The target was a DUF4268 domain-containing protein from Lachnospiraceae, with the sequence: MTLSIGSSACYISLSQIRKYGHVIVEWYISDDKDLYHKFFDNKDAIETEMGVQLEWNELPEKKASRILVCKDVDFDNKEKWSEQFDWMMDMAMKMKKAFKKYL

The starting nanobody, numbered sequentially along its chain, was: QVQLQESGGGLVQAGDSLRLSCTTSGSSIRYYLMGWFRQAPGEEREFGASIFPAGITYYADSVKGRFTISRDNAKNTVYLQMNSLKAEDTAVYYCAAYDLALGGDDDDNIYWGQGTQVTVSS

Co-folded model of the target and the binder:
């Protein structure tokens, strides 16, 4: 699932890796390593504002760069599905707020 | 694509330690979410641990505090250090690689090794 942030160069991606029991909220940069490094130079401020540690993947041999947060989840527990969705939306909104400051 | 080979399994006694290795070929692991899974007889394959390229790790509750996943990107190798082994840790252990450069919800983007047997006796 993709959430627009008002830019054609970046978007937020929400995804699941079911076998690992992971959900991922990701800031995607389609093709701009200078922008990636601008975000990375502000890594501590971004992570402090979001209250989480992020996985910072420049991907120097690819066009895209991906910056993500992950949560372990039990996909088979239907009672937890609303909580998982709420966490993903909360994290996506925090990510949007924190990263847009540096666009 | 990437090919995975596990090693280091064997027969040990409860309370022992064992270190598994997973060596990759065909591609670098630096853009992969690496993982260790296990499958006990008659059960489904279950998640044990994972490690992101920058080193952030996740563990199943059943192994947290006893197992440590690590990676050496220069050697294309992922390790699972298993301490304080219990009989219930007996399983075939599988190395896994998920391609983070592709992203998305597709479980078909997971590459699997052939597995290595770990047997823990009392």
């Amino acid at each position: 699932m993709t959430l627009s942030i008002g830019s054609s160069a970046c978007y937020i991606s929400l995804s699941q890796i079911r076998k690992y029991g992971h959900v991922i909220v990701e800031w995607y940069i389609s093709d701009d390593k200078d922008l990636y490094h601008k975000f990375f130079d502000n890594k501590d401020a971004i992570e402090t504002e979001m209250g989480v540690q992020l996985e910072w993947n420049e991907l120097p041999e690819k066009k895209a760069s991906r910056i993500l947060v992950c949560k372990d989840v039990d996909f088979d527990n239907k009672e937890k599905w609303s909580e998982q969705f709420d966490w993903m939306m909360d994290m996506a909104m925090k990510m949007k707020k924190a990263f847009k400051k540096y666009l | 694509q990437v090919q995975l080979q596990e090693s280091g399994g064997g027969l040990v006694q409860a309370g022992d330690s064992l270190r598994l290795s997973c060596t990759t070929s065909g591609s670098s692991i630096r853009y992969y979410l690496m993982g260790w899974f296990r499958q006990a007889p008659g059960e489904e394959r279950e998640f044990g641990a994972s490690i992101f390229p920058a080193g952030i790790t996740y563990y199943a509750d059943s192994v947290k505090g006893r197992f440590t996943i690590s990676r050496d990107n220069a050697k294309n190798t992922v390790y699972l250090q298993m301490n304080s082994l219990k009989a219930e840790d007996t399983a075939v252990y599988y190395c896994a690689a998920y391609d983070l450069a592709l992203g998305g919800d597709d479980d078909d983007n997971i590459y699997w090794g052939q597995g290595t047997q770990v047997t823990v006796s009392s």

All structures and outcomes here were computed, and no affinity was measured.

The first mutant was I56->V, shortening a CDR2 side chain that lay against target Q53 and E55. The prediction flagged a possible affinity loss, so the starting design remained the template. Valine kept no stable contact, presumably because it lacked the reach.

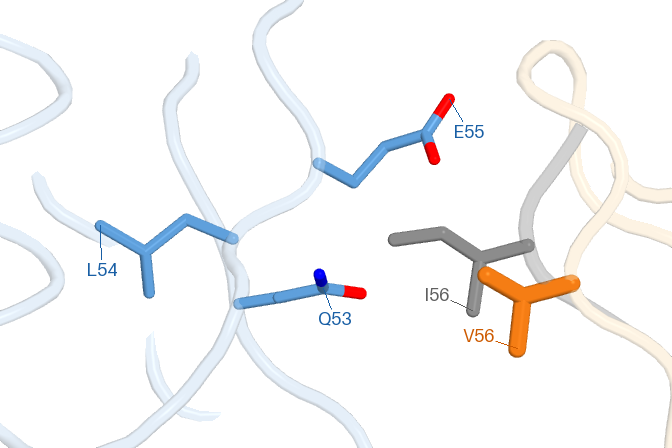
I56->V near target Q53 and E55, with the old side chain gray, the new one orange and target residues blue. These views use one predicted model apiece and draw its polar contacts as dashes; the text goes by what most predictions agree on, which may be fewer bonds.

In Y58->F + Y98->H + G103->D, the CDR2 tyrosine had rested on target H22 and C70, hydrogen-bonding to the C70 backbone. In CDR3, the other tyrosine had met target I17 and Y20, and the glycine had grazed target R66. The complex seemed more tightly bound in the model, and this became the template. Phenylalanine gave up the hydrogen bond but added target D72, histidine kept both neighbours, and aspartate found no lasting partner. Binder F52 also gained target H22 and I24. Better CDR2 packing may have helped, but no single mutation could be credited.

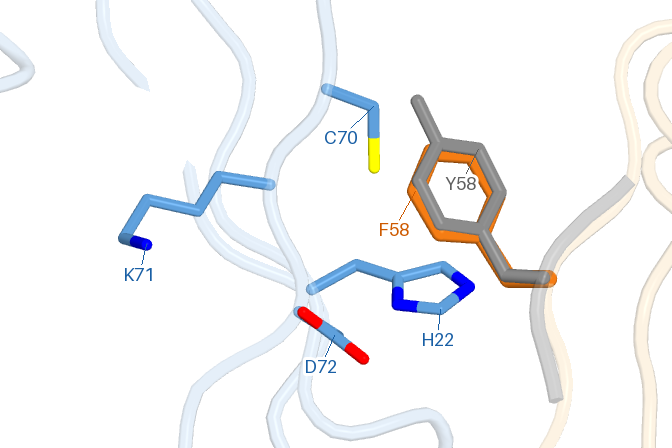
Y58->F with target H22, C70, K71 and D72.

F58->V + I110->Q replaced the ring on target H22, C70 and D72 and a CDR3 isoleucine against target K19 and Y20. The modelled interaction lost strength against the template. Valine retained those partners, whereas glutamine lost target Y20. Reduced nonpolar surface at either position could have been responsible.

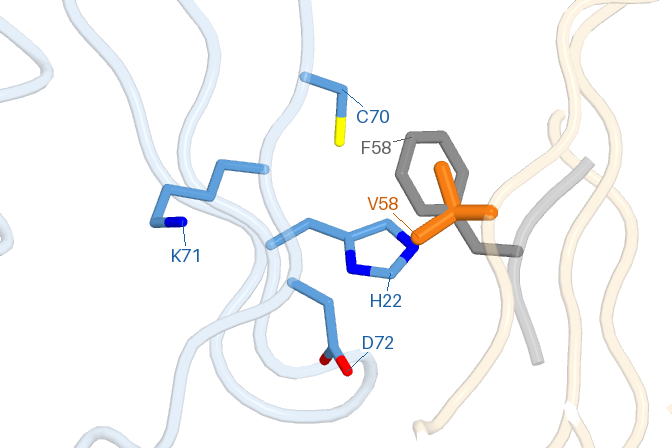
F58->V with target H22, C70, K71 and D72.

Y31->I + H98->Y + D105->S altered a CDR1 tyrosine lying along the target from L59 to K62, the histidine beside target I17 and Y20, and a CDR3 aspartate hydrogen-bonded to target Q16 and R18. A possible affinity loss was predicted. Tyrosine kept the histidine's partners, but isoleucine lost target P60 and E61, and serine only brushed target Q16. Either lapse might have mattered.

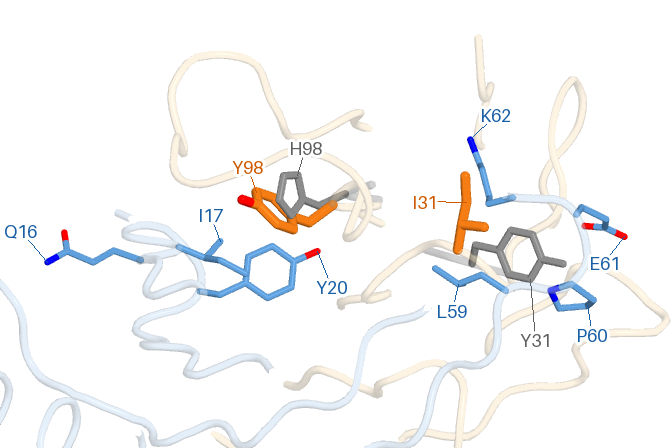
Y31->I + H98->Y with target I17, Y20 and L59 to K62.

F52->Y + G55->Y + I110->T changed the CDR2 ring covering target H22, I24, E55, L68 and C70, a glycine just within reach of target E55, and the isoleucine on target K19 and Y20. The predicted complex seemed more loosely bound. Binder Y52 hydrogen-bonded to target H22 but lost I24, and neither of the other new residues held a contact. The added bond apparently did not repay the lost packing.

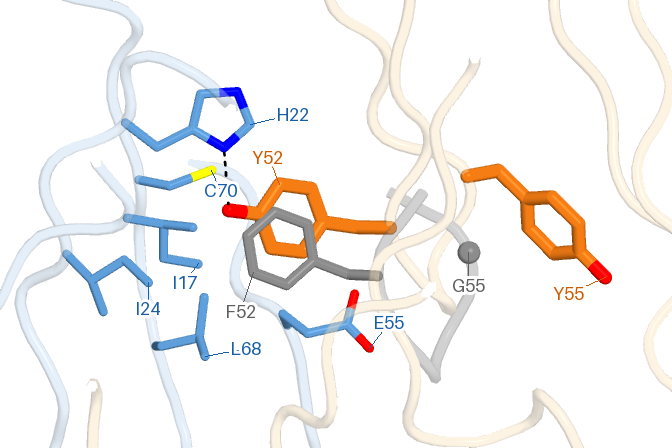
F52->Y + G55->Y with target H22, I24, E55, L68 and C70.

D105->H removed the aspartate bonded to target Q16 and R18. The computed interaction gained strength over the template, and the mutation was carried forward. Histidine settled against target S15, I17 and I24 and hydrogen-bonded to E26. That partly nonpolar, partly acidic patch probably suited an uncharged residue better than a carboxylate, so shedding the charge may have counted as much as the new contacts.

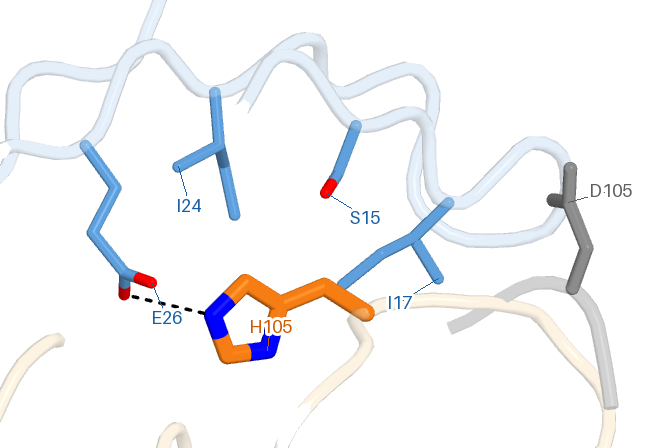
D105->H with target S15, I17, I24 and E26, the old binder overlaid on the new pose.

In Y31->D + L100->A + I110->N, the tyrosine had covered target N57, L59 and P60, the CDR3 leucine had skimmed target E26, N57, R66 and L68, and the isoleucine had met target K19 and Y20. The prediction flagged a large possible affinity loss. Alanine made a backbone hydrogen bond to target R66, but asparagine lost target K19. Aspartate bonded to the backbone of target E61 while sitting near its negative charge, so repulsion plausibly compounded the loss of hydrophobic surface.

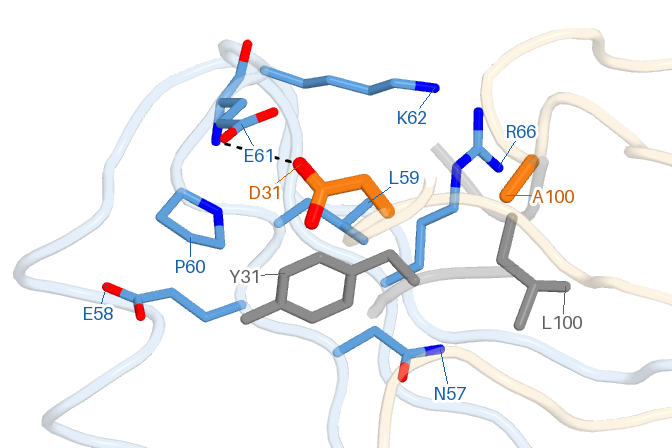
Y31->D + L100->A with target N57 to K62 and R66.

I110->N alone again replaced the isoleucine against target K19 and Y20. The modelled complex seemed more loosely bound, though less drastically than with the triple mutant. Asparagine touched and hydrogen-bonded to target Y20 but left K19. The site appeared to prefer a nonpolar group, which could cover both the aromatic ring and the lysine's hydrocarbon stem.

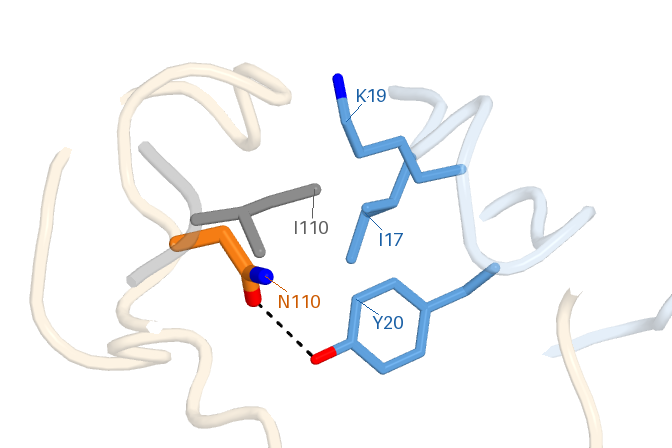
I110->N with target I17, K19 and Y20.

F52->L + F58->Y exchanged two rings, the first on target E55, L68 and C70 and the second on target H22 and C70 to D72. The predicted interaction roughly kept the strength of the template, which was retained. Leucine touched only target E55, while tyrosine recovered the hydrogen bond to the target C70 backbone. The mutations were either both tolerated or offset each other.

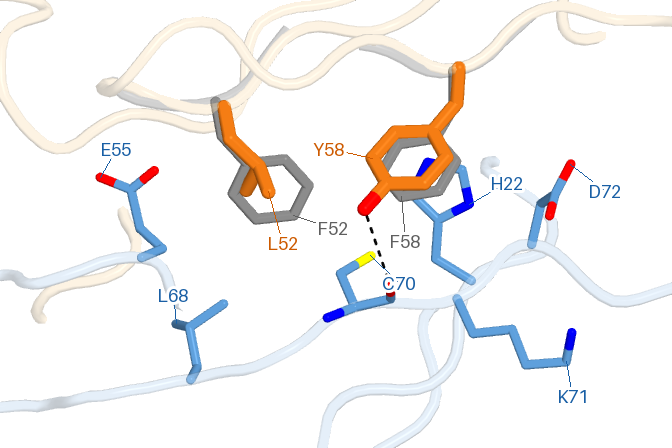
F52->L + F58->Y with target H22, E55, L68 and C70 to D72.

F52->V + A54->S shrank the ring on target E55, L68 and C70 and replaced a CDR2 alanine whose backbone bonded to target E55. A possible affinity gain was predicted, and the pair entered the template. Valine still met target E55 and C70, and serine added a side-chain hydrogen bond to E55. Binder L33 and L100 gained target H22 and L68, respectively. A hydroxyl suits a carboxylate, and the smaller valine may have allowed closer seating, but the two effects were not separated.

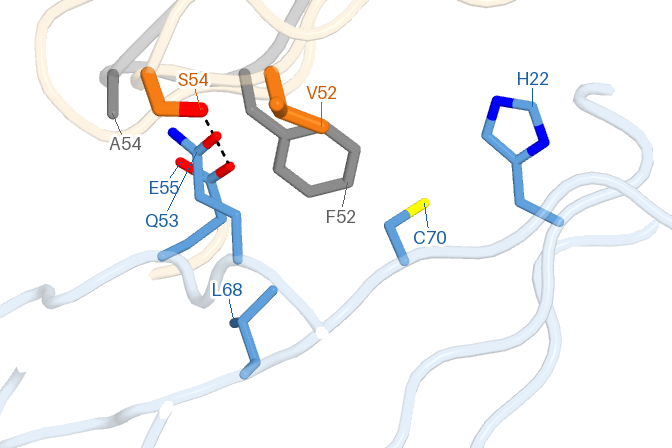
F52->V + A54->S with target H22, Q53, E55, L68 and C70.

I56->L swapped the isoleucine, by then touching only target Q53, for its isomer. The complex seemed about as tightly bound in the model, and the template stood. Leucine only grazed target E55. Since valine had fared worse, side-chain size may have mattered here, although the contacts did not explain the difference.

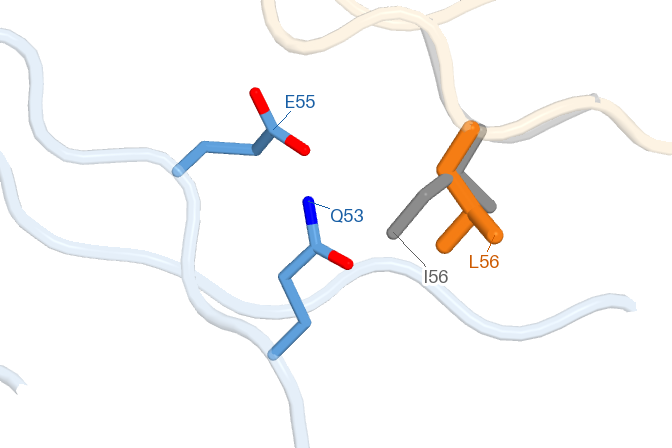
I56->L with target Q53 and E55.

H98->L + D106->Y changed the histidine on target I17 and a CDR3 aspartate at the fringe of target Q16 and I17. The computed interaction approximately matched the strength of the template and was not pursued. Leucine kept target I17, and tyrosine reached target S15, I17 and I24. Binder H105 lost target S15, suggesting that the new ring largely duplicated existing coverage.

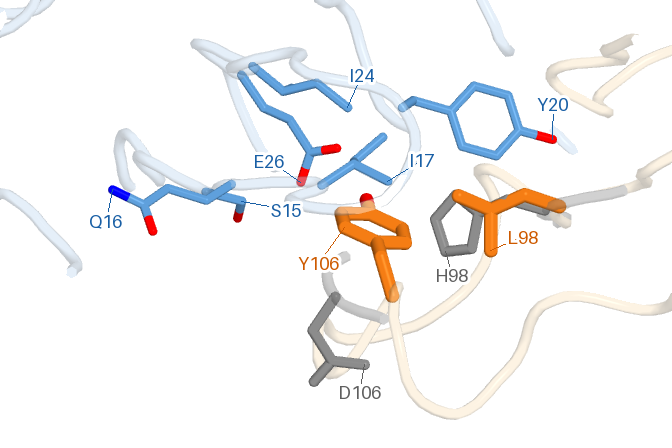
H98->L + D106->Y with target S15, I17, I24 and E26.

A97->M + H105->E replaced a CDR3 alanine marginally touching target Y20 and the histidine engaging target S15, I17, I24 and E26. The prediction flagged a large possible affinity loss. Methionine remained peripheral, and glutamate held no contact. Repulsion from target E26 was a plausible cause, although strain from the bulkier methionine could not be excluded.

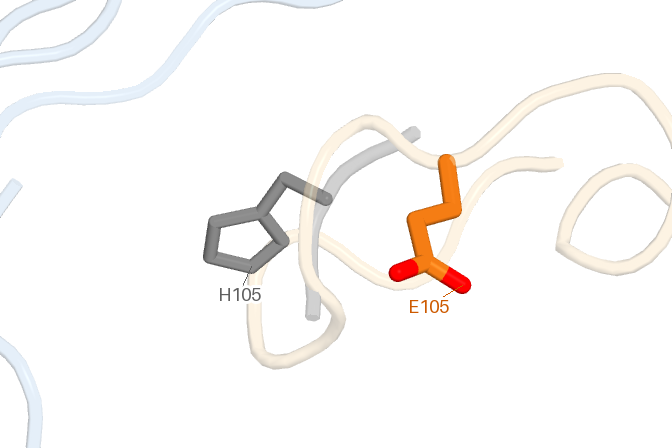
H105->E, with the old binder overlaid on the new pose and no target residue near enough to draw.

H105->S on its own removed the same histidine contacts. The modelled complex seemed about as tightly bound, leaving the template unchanged. Serine merely brushed target S15 and Q16, so the ring's contacts appeared dispensable. Avoiding negative charge better explained this position, and the earlier decline of the D105->S combination may have come from its other mutations.

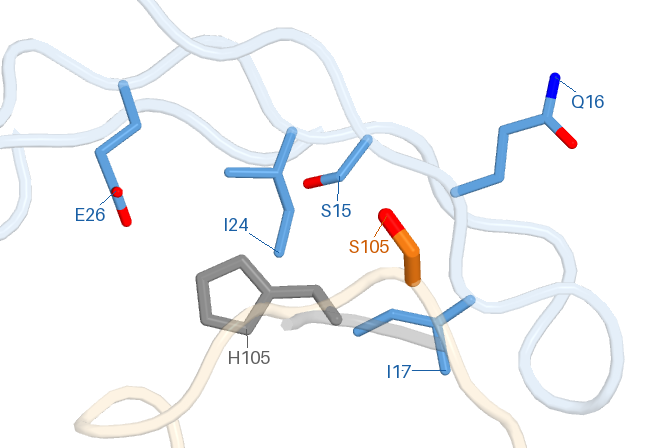
H105->S with target S15, Q16, I17, I24 and E26.

D103->E lengthened an aspartate that had by then formed a salt bridge with target R66. The predicted interaction kept about the strength of the template, so aspartate stayed. Glutamate hydrogen-bonded to target Y11 instead, implying that the bridge was replaceable.

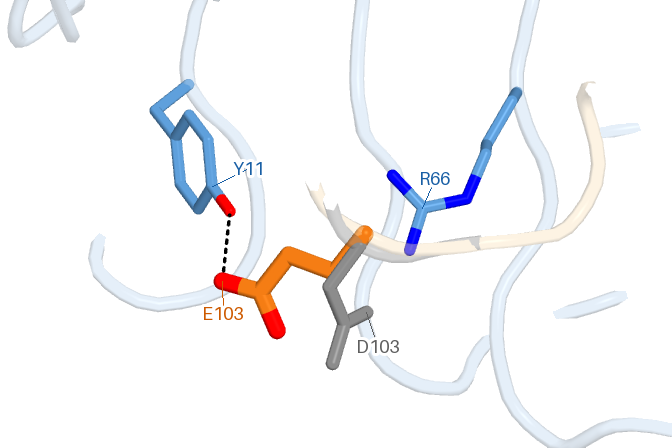
D103->E with target Y11 and R66.

L33->I + A97->G + D103->S altered the CDR1 leucine against target Y20 and H22, the alanine near target Y20, and that same bridging aspartate. A possible affinity loss was predicted. Isoleucine kept the backbone bond and packing with target Y20 but lost H22, glycine stayed peripheral, and serine gave up the bridge. Binder L102 also lost its backbone bond to target R66. Several small losses may have accumulated.

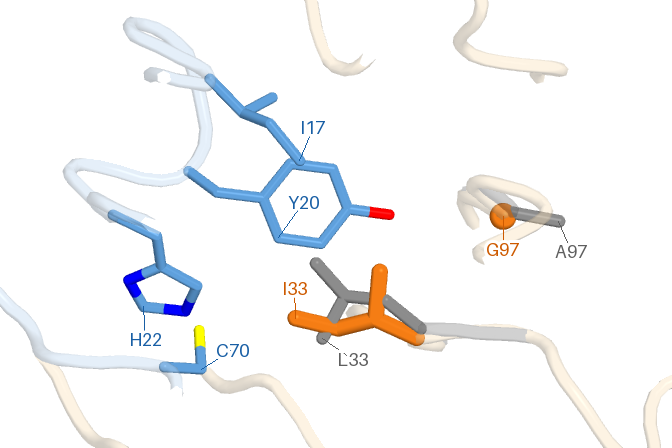
L33->I + A97->G with target I17, Y20, H22 and C70.

L33->E + A101->D put acids in place of the leucine on target Y20 and H22 and a CDR3 alanine that met target L59 and K62 and bonded through its backbone to R66. The computed complex seemed far more loosely bound. No reliable binding geometry emerged, so new contacts could not be assigned. Burying charge at two closely packed positions was a possible explanation.

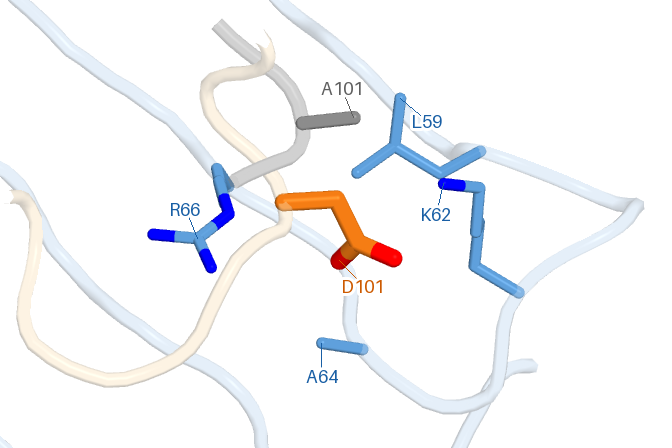
A101->D with target L59, K62, A64 and R66.

Y31->T + F58->Y changed the tyrosine over target N57, L59 and P60 and the phenylalanine over target H22 and C70 to D72. The modelled interaction lost strength against the template. Binder Y58 kept all its partners and bonded to the target C70 backbone, whereas threonine scarcely reached target N57 and L59. Losing the CDR1 ring was the likelier cause.

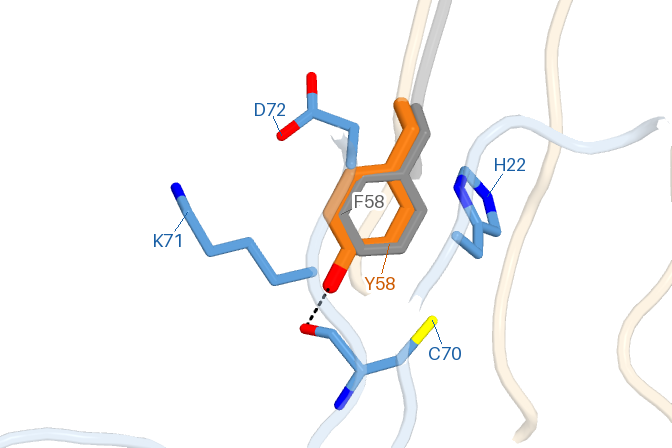
F58->Y with target H22, C70, K71 and D72.

The best design overall, predicted to bind far better than the start, carried F52->V + A54->S + Y58->F + Y98->H + G103->D + D105->H: QVQLQESGGGLVQAGDSLRLSCTTSGSSIRYYLMGWFRQAPGEEREFGASIVPSGITFYADSVKGRFTISRDNAKNTVYLQMNSLKAEDTAVYYCAAHDLALDGHDDDNIYWGQGTQVTVSS

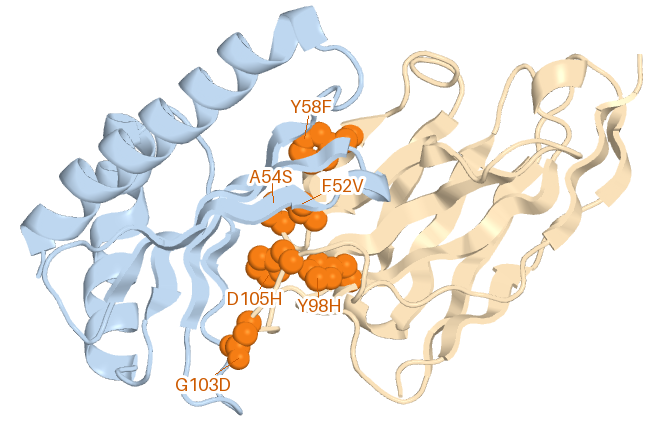
The final complex, with the target pale blue, the binder pale orange and side chains differing from the start as orange spheres.

The predictions favored largely nonpolar cover for target K19, Y20 and H22, supplied by binder L33, I110 and the unvaried framework residues F37, F47 and W112. They favored tyrosine at binder position 31 over the target L59 loop and an aromatic ring at 58 beside target C70, although these positions were only varied in combinations. Around target Q53 and E55, they favored valine at 52 paired with serine at 54, and isoleucine or leucine at 56. In CDR3, they favored keeping A101 and L102, whose backbones bonded to target R66, with either acid at 103 and histidine or serine at 105. The changes to avoid were a polar residue at 110, valine at 56, and acids at 31, 33, 101 or 105, all of which appeared in the mutants with the steepest predicted losses except the valine, whose cost was more moderate.